The target was a DUF3572 domain-containing protein from Kiloniellaceae.

Target sequence: MISEKEQAEQLAASALSWIAQDPDRLGRFLAICGVGPAEIRERVGDPAFMGGILDFLLAHEPDLIEFAEWAGVEPSFPMQIRPALPGGEDYHYS

Starting antibody Fv: VH: EVQLVQSGAELKKPGESLKISCKASGYDLFFDTVVWVRQMPGEGLEWMGSILFLLSSTRYSLSFEGRVTFSVDKSTTTAYLQWSSLKVSDSAIYYCARLKKLSRREIWFDPWGQGTLVTVSS VL: DIVMTQSPSSLSASVGDRVTITCRASQSISNTVNWYQQKPGKAPKVLIYAVDKLESGIPSRFSGSGSGSHFTLTISSLQPEDFATYYCQEIDDNLVATFGQGTKVEIK

The predicted pose of the binder on its target:
């Protein structure tokens, strides 16, 4: 049994792996987050950065739906789990 | 063309430690999951577990949990399989492979490393 | 815990024969099922992924089918280069994998 924080971190890591498979998705992620590829390597232990990966998905519904299908999760799950990481306190789910 | 290159054959004695490596040639495994597979002499394939480079997060088969350690070096993008104390029964070929996932149900191992022969004998 | 049981454990067949290898899961599954070929001294390579999808570069004489707890690999016309050991594999949603015990195919 893993914590909600661990679940959110694993989901964000899965999302980053999915983003990295497509050059256009990766390019959009880097541009929106204002980071370079080398900076990703330094940041992937930071829970705030991992929350930012989920925010990238949540900001663009077509990406969110495509990712959810790829990962085998409900499209609502990233928003539901987002509060477990820093910066997600304003999200609501039911 | 992605190729996984593993460290060379090892001849060890019981009780010794060992760390073997797996690294992609011309490709960066940073965003990928690497799996480890054992094949004992004359026997089939056994999944040992996996490691996700991004978080160094590991998953072990119940048969191998507590018996081996997976790790990564993010700066060299190298995956490692490690024993703290080898037994004769650890003599086998050990493969690494990349987990490929195109969709929820399209998951397989490709490519595979060439294998590392580990021989443990007194 | 899922156990994948292959049958037969070994077989001998002639060039041109149709060969069928089966893999039974210990319970009904909706997980990914793959088939690998391994020749002596070589790493395994994937033939079929996701039950019935042929990997790029693999001859069309190889096919896969199945659902639930029963899966098959078929070689429609056995060739000399098909002498190898074949493994089924299931992978679940948590990326936990299990291989079958293997089936050795020998050419008569």
């Amino acid at each position: 049994m893993i914590s909600e924080k661990e679940q959110a971190e694993q989901l964000a890591a899965s999302a980053l792996s999915w983003i990295a498979q497509d050059p256009d998705r990766l390019g959009r992620f880097l541009a929106i987050c204002g980071v370079g590829p080398a900076e990703i390597r330094e940041r992937v232990g930071d829970p705030a950065f991992m929350g930012g990966i989920l925010d990238f998905l949540l900001a663009h519904e077509p990406d969110l739906i495509e990712f959810a299908e790829w990962a085998g999760v409900e499209p609502s799950f990233p928003m539901q789990i987002r509060p477990a990481l820093p910066g997600g306190e304003d999200y609501h789910y039911s | 063309e992605v190729q996984l290159v593993q460290s060379g054959a090892e001849l060890k004695k019981p009780g010794e430690s060992l760390k073997i490596s797996c690294k992609a040639s011309g490709y960066d495994l940073f965003f990928d999951t690497v799996v480890w597979v054992r094949q004992m002499p004359g026997e089939g394939l056994e999944w040992m577990g996996s490691i996700l480079f991004l978080l160094s997060s590991t998953r072990y088969s119940l048969s191998f949990e507590g018996r081996v350690t997976f790790s990564v070096d993010k700066s060299t993008t190298t995956a490692y399989l490690q024993w703290s104390s080898l037994k004769v029964s650890d003599s086998a070929i050990y493969y690494c492979a990349r987990l490929k996932k195109l969709s929820r149900r399209e998951i397989w191992f490709d490519p595979w490393g060439q294998g590392t022969l580990v021989t443990v004998s007194s | 815990d899922i156990v994948m049981t292959q049958s037969p454990s070994s077989l001998s067949a002639s060039v041109g024969d149709r060969v069928t290898i089966t893999c039974r899961a210990s319970q009904s599954i909706s997980n990914t099922v793959n088939w690998y070929q391994q020749k002596p001294g070589k790493a395994p390579k994937v033939l079929i992924y996701a039950v019935d999808k042929l990997e790029s570069g693999i001859p069309s004489r190889f096919s896969g089918s199945g659902s639930g707890s029963h899966f098959t690999l078929t070689i429609s016309s056995l060739q000399p280069e098909d002498f190898a050991t074949y493994y089924c594999q299931e992978i679940d949603d948590n990326l936990v994998a299990t291989f079958g015990q293997g089936t050795k195919v020998e050419i008569k």

All structures and outcomes here were computed, with each verdict resting on how a prediction model scored the interface and none on an experiment.

## Step 1: VH L52F

Predicted binding was stronger after VH L52F in CDR-H2 (each chain is numbered sequentially). Leucine had only grazed target A13 and S17, whereas phenylalanine rested against both, probably because its broad ring covered these small helix residues better. Nearby, VH L55 shifted from target E9 to Q10. The variant became the incumbent.

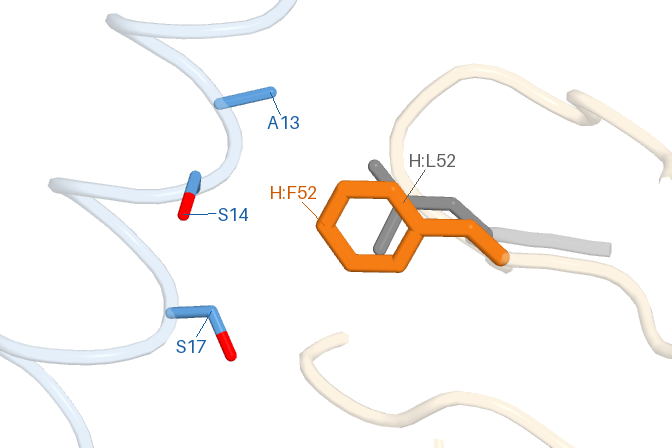
VH L52F beside target A13, S14 and S17, with the old side chain gray, the new one orange and target residues blue. These views use one predicted model apiece and draw its polar contacts as dashes; the text follows the consensus of the predictions, so the two can differ.

## Step 2: VH K101S

With VH K101S in CDR-H3, the Fv was predicted to bind far more weakly, so lysine stayed. It had lain against target W70 and hydrogen-bonded to that residue's backbone. Serine was plausibly too short to do either, but the variant could not be placed reliably, leaving its contacts unknown.

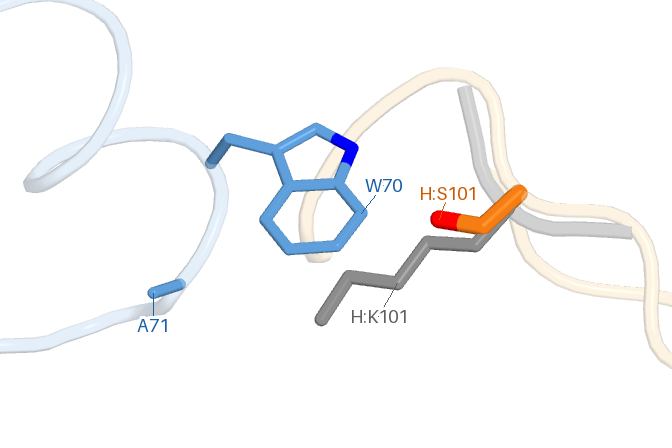
VH K101S laid onto the earlier design's pose, with target W70 and A71.

## Step 3: VH L55K

The CDR-H2 replacement VH L55K was inferior by the score and was dropped. Leucine had touched target Q10 and A13. Lysine kept A13 and formed a salt bridge with target E9, while VH F52 gained target S14. The new ion pair may not have repaid the cost of drawing a charge out of water and losing leucine's nonpolar surface.

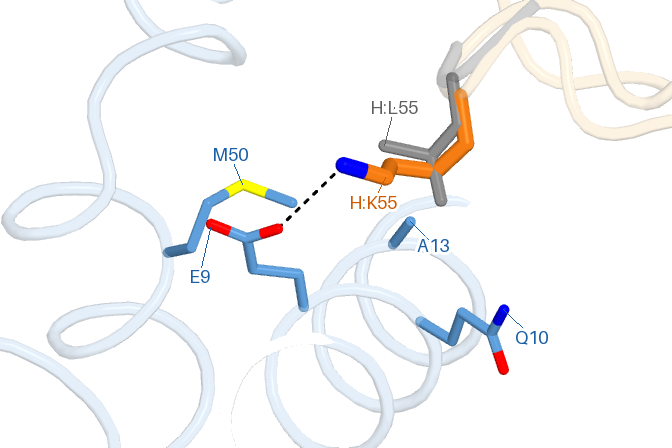
VH L55K with target E9, Q10, A13 and M50.

## Step 4: VH F30Y

VH F30Y in CDR-H1 was predicted to destabilize the complex, and the incumbent stood. Phenylalanine had leaned on target R41 and V44, but tyrosine retained only R41 here. The site may prefer a ring without a polar hydroxyl.

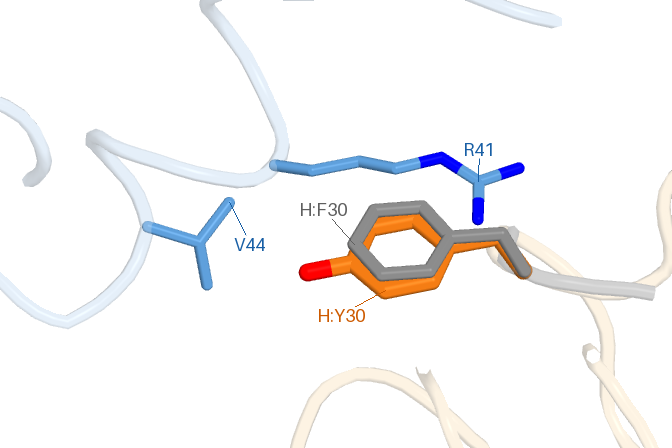
VH F30Y with target R41 and V44.

## Step 5: VL S30T

VL S30T left predicted binding about the same and was not adopted. Neither serine nor threonine at this CDR-L1 position made lasting contact with the target.

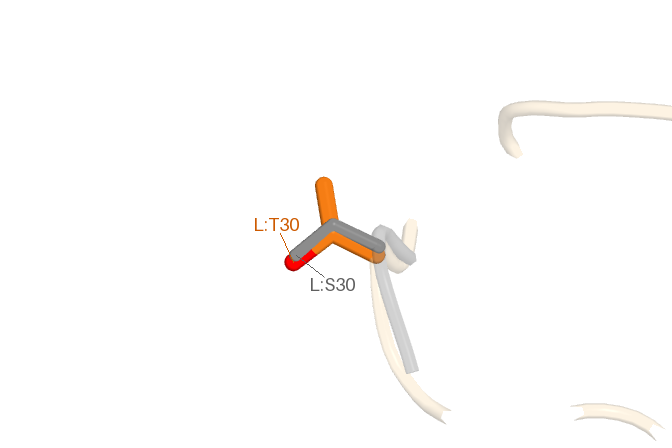
VL S30T, with no target residue near enough to draw.

## Step 6: VH F31Y

The Fv carrying VH F31Y in CDR-H1 was predicted to bind more tightly and became the incumbent. Both rings sat against the hydrophobic patch of target L16, A20 and I40, and both residues hydrogen-bonded through their backbone to target S17. These unchanged contacts did not explain the gain.

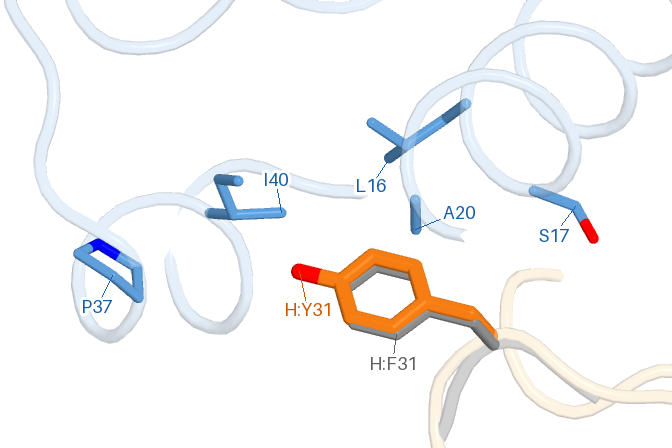
VH F31Y with target L16, S17, A20, P37 and I40.

## Step 7: VH F30Y, L54Y and S103R

Together, VH F30Y, L54Y and S103R made predicted binding much weaker, and all were discarded. In the incumbent, VH F30 met target R41 and V44, VH L54 nestled among target A13, L16 and V44, and VH S103 brushed target W70. The variant had no dependable modelled position. VH F30Y had already been unfavorable alone, and tyrosine may have crowded the VH 54 site, but the loss could not be apportioned.

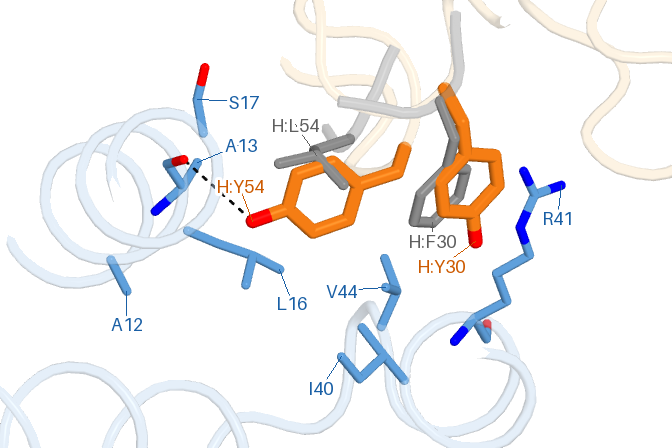
VH L54Y and F30Y with target A12, A13, L16, S17, I40, R41 and V44.

## Step 8: VH Y31A

VH Y31A was far inferior by the score, so tyrosine remained. Alanine preserved the backbone hydrogen bond to target S17 and touched that residue, but gave up target L16, A20 and I40. VH K101 also lost its hydrogen bond to the target W70 backbone. Covering the hydrophobic patch appeared to require a large side chain.

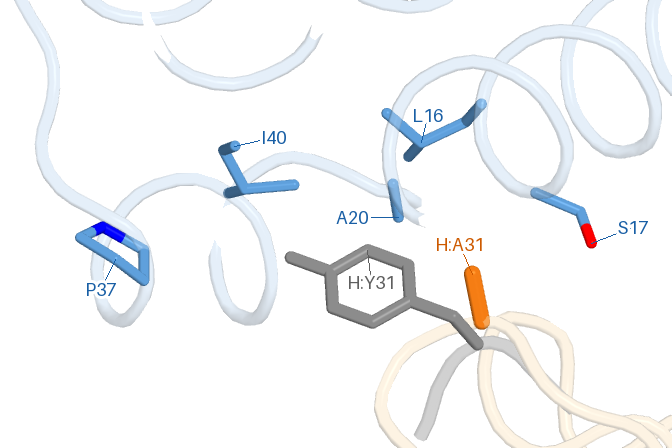
VH Y31A with target L16, S17, A20, P37 and I40.

## Step 9: VL S30T

Tried on the newer incumbent, VL S30T again made no appreciable difference to predicted binding. Neither residue engaged the target consistently, and serine was retained.

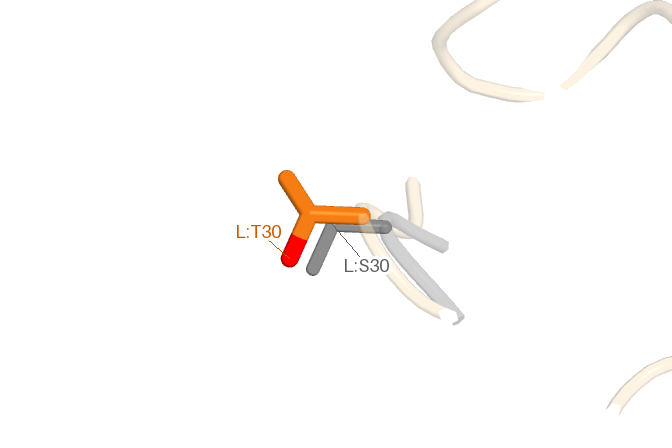
VL S30T, with no target residue within drawing range.

## Step 10: VH Y31F, K101R and S103A

Combining VH Y31F, K101R and S103A was predicted to destabilize the complex greatly, and the incumbent held. VH 31 kept its contacts, and VH 103 still only skimmed target W70. Arginine at VH 101 reproduced lysine's interactions with W70 but lacked the hydrogen bond from its own backbone to target Q21. That loss may have mattered, although this step isolated none of the replacements.

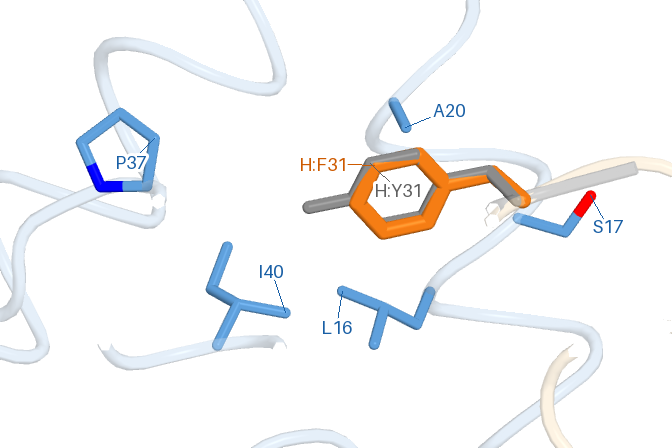
VH Y31F with target L16, S17, A20, P37 and I40.

## Step 11: VH D28H, F30Y and S103R

With VH D28H, F30Y and S103R, the design was predicted to bind much more weakly and was set aside. The salt bridge from VH D28 to target R41 gave way to a glancing histidine contact. VH Y30 this time touched both target R41 and V44 and hydrogen-bonded to the R41 backbone, so tyrosine did not always forfeit V44. VH 103 remained marginal to target W70, and VH K101 lost its backbone bond to target Q21. Removing the charge partner of R41 was a plausible cost, though untested alone.

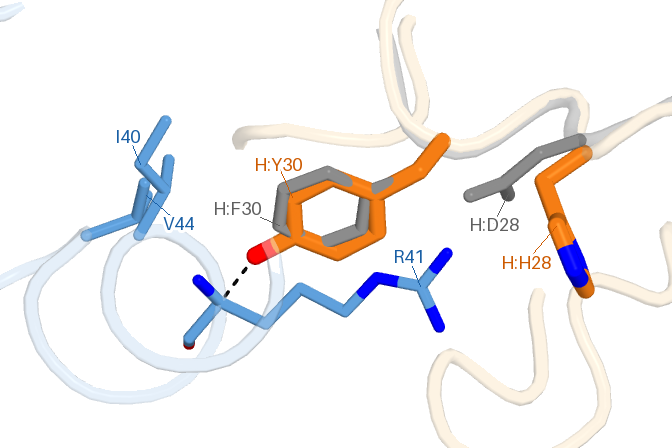
VH F30Y and D28H with target I40, R41 and V44.

## Step 12: VH F30L

Predicted binding was weaker with VH F30L, which was not kept. Leucine maintained contact with target R41 but lost V44, suggesting that hydrophobicity without phenylalanine's reach and flat shape was insufficient.

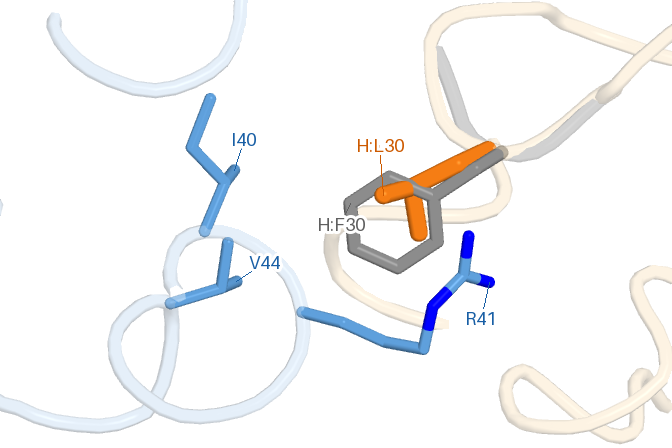
VH F30L with target I40, R41 and V44.

## Step 13: VH F30S

VH F30S was far inferior to the incumbent by the score, and phenylalanine stayed. Like leucine, serine touched target R41 and missed V44. Its heavier penalty may have reflected how little nonpolar surface it offered the arginine's long side chain.

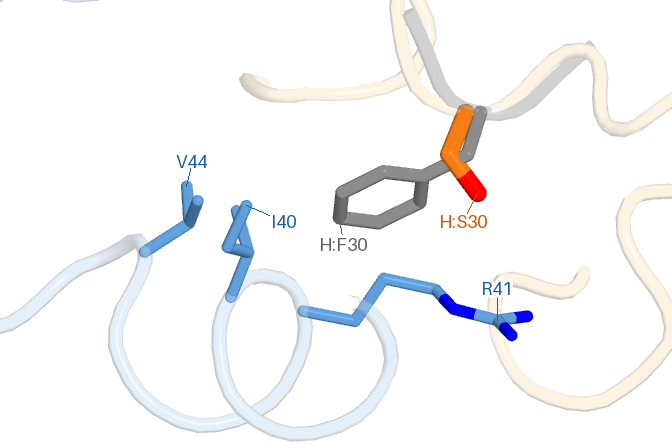
VH F30S with target I40, R41 and V44.

## Step 14: VL D93E

VL D93E in CDR-L3 scored about level with the incumbent and was not carried forward. It lengthened an acidic side chain that had no persistent target contact before or after.

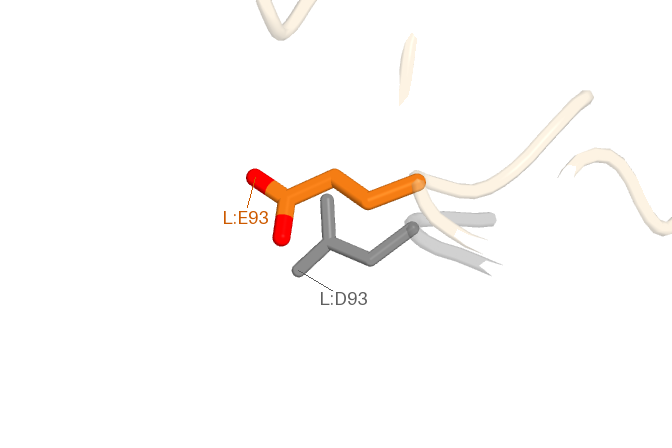
VL D93E, with no target residue close enough to show.

## Step 15: VH W108L

After VH W108L, predicted binding was essentially unchanged. Despite lying in CDR-H3, neither side chain held a contact with the target, which probably explained the tolerance. The incumbent kept tryptophan.

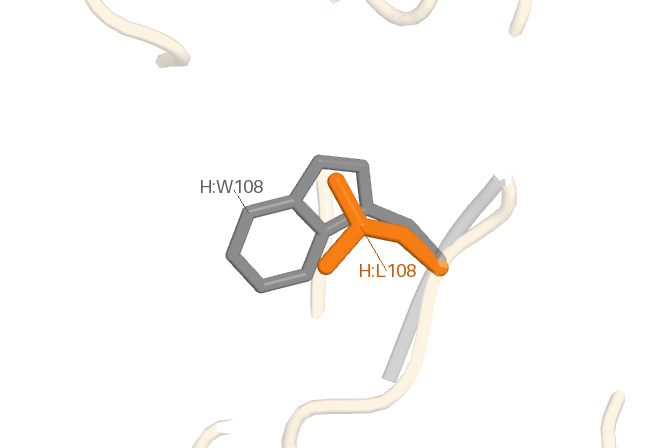
VH W108L, with no target residue near enough to draw.

## Step 16: VH F53V, VH L54I and VL V51A

VH F53V, VH L54I and VL V51A were jointly predicted to stabilize the complex, and all three entered the incumbent. Isoleucine at VH 54 kept leucine's contacts with target A13, L16 and V44 and added S17, perhaps because branching nearer the backbone suited the helix surface. VH 53 in CDR-H2 and VL 51 in CDR-L2 had no regular target contact in either form. They could still have influenced loop shape, so the credit belonged to the set.

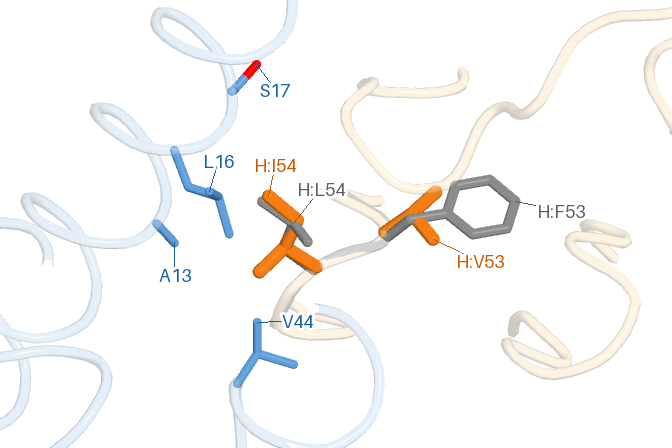
VH L54I and F53V with target A13, L16, S17 and V44.

## Step 17: VH F52I

VH F52I made predicted binding far weaker and was rejected. Phenylalanine had covered target A13, S14 and S17, whereas isoleucine scarcely reached A13, and VH I54 lost S17 as well. Together with the starting leucine's sparse contacts, this suggested that a flat ring fitted here better than a branched aliphatic chain.

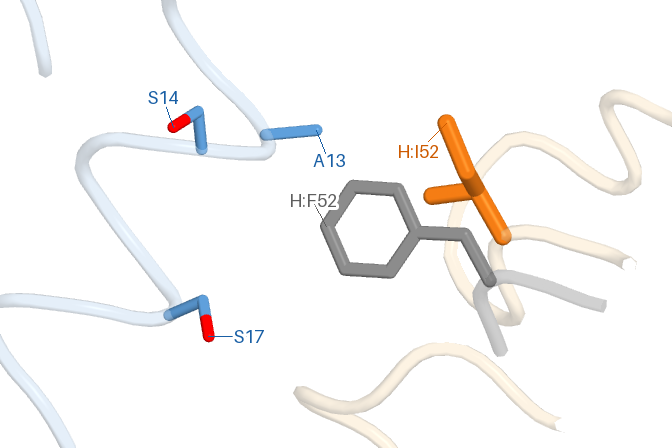
VH F52I with target A13, S14 and S17.

## Step 18: VH Y31F

On its own, VH Y31F was predicted to bind about as tightly as the incumbent, which kept tyrosine. Contacts with target L16, A20 and I40 and the backbone bond to S17 all persisted. The hydroxyl's advantage in step 6 was therefore uncertain, or dependent on the surrounding sequence.

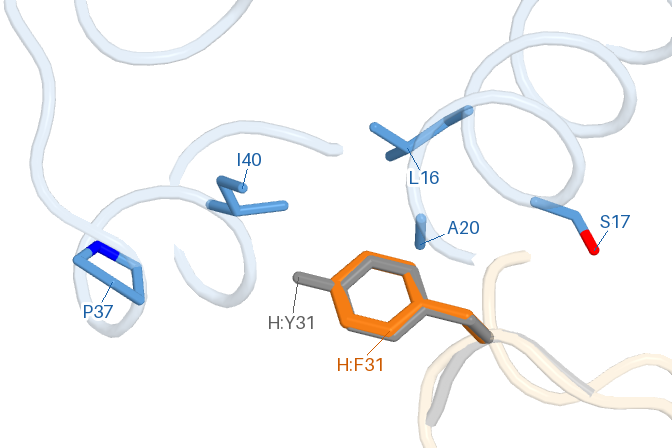
VH Y31F with target L16, S17, A20, P37 and I40.

## The resulting design

The best design was the incumbent from step 16, carrying VH F31Y, L52F, F53V and L54I with VL V51A. It was far superior to the start by the score, and its interface was predicted with confidence.

Final sequences: VH: EVQLVQSGAELKKPGESLKISCKASGYDLFYDTVVWVRQMPGEGLEWMGSIFVILSSTRYSLSFEGRVTFSVDKSTTTAYLQWSSLKVSDSAIYYCARLKKLSRREIWFDPWGQGTLVTVSS VL: DIVMTQSPSSLSASVGDRVTITCRASQSISNTVNWYQQKPGKAPKVLIYAADKLESGIPSRFSGSGSGSHFTLTISSLQPEDFATYYCQEIDDNLVATFGQGTKVEIK

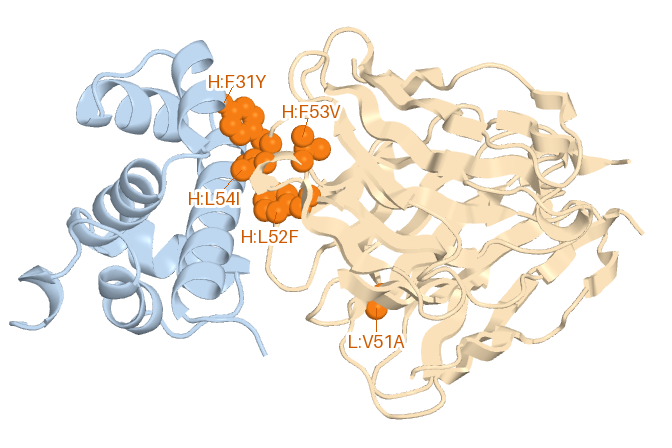
The whole final complex, with the target pale blue, the binder pale orange and side chains that differ from the start as orange spheres.

## What the target wants from a binder

The predictions favored a VH-led interface with hydrophobic side chains laid across the target's helices. They preferred phenylalanine at VH 30 against target R41 and V44, either tyrosine or phenylalanine at VH 31 over target L16, A20 and I40, and phenylalanine at VH 52 over target A13, S14 and S17. Aliphatic residues completed this surface: VH L55 beside target Q10 and A13, and VH I54, supported only as part of a set, among target A13, L16, S17 and V44.

Around that core, the favored design kept VH K101 at target Q21 and W70, acidic VH D28 paired with target R41, and VH R104 against target G72. In the framework, VH T77 and the backbone of VH K74 also hydrogen-bonded to target R41. Of these positions, only VH 101 was tested alone.

The predictions argued against removing the rings at VH 30, 31 or 52, adding a hydroxyl at VH 30, shortening VH K101 to serine, or trading VH L55 for lysine to gain a salt bridge. Single replacements away from the contacts, at VL 30, VL 93 and VH 108, offered no predicted benefit.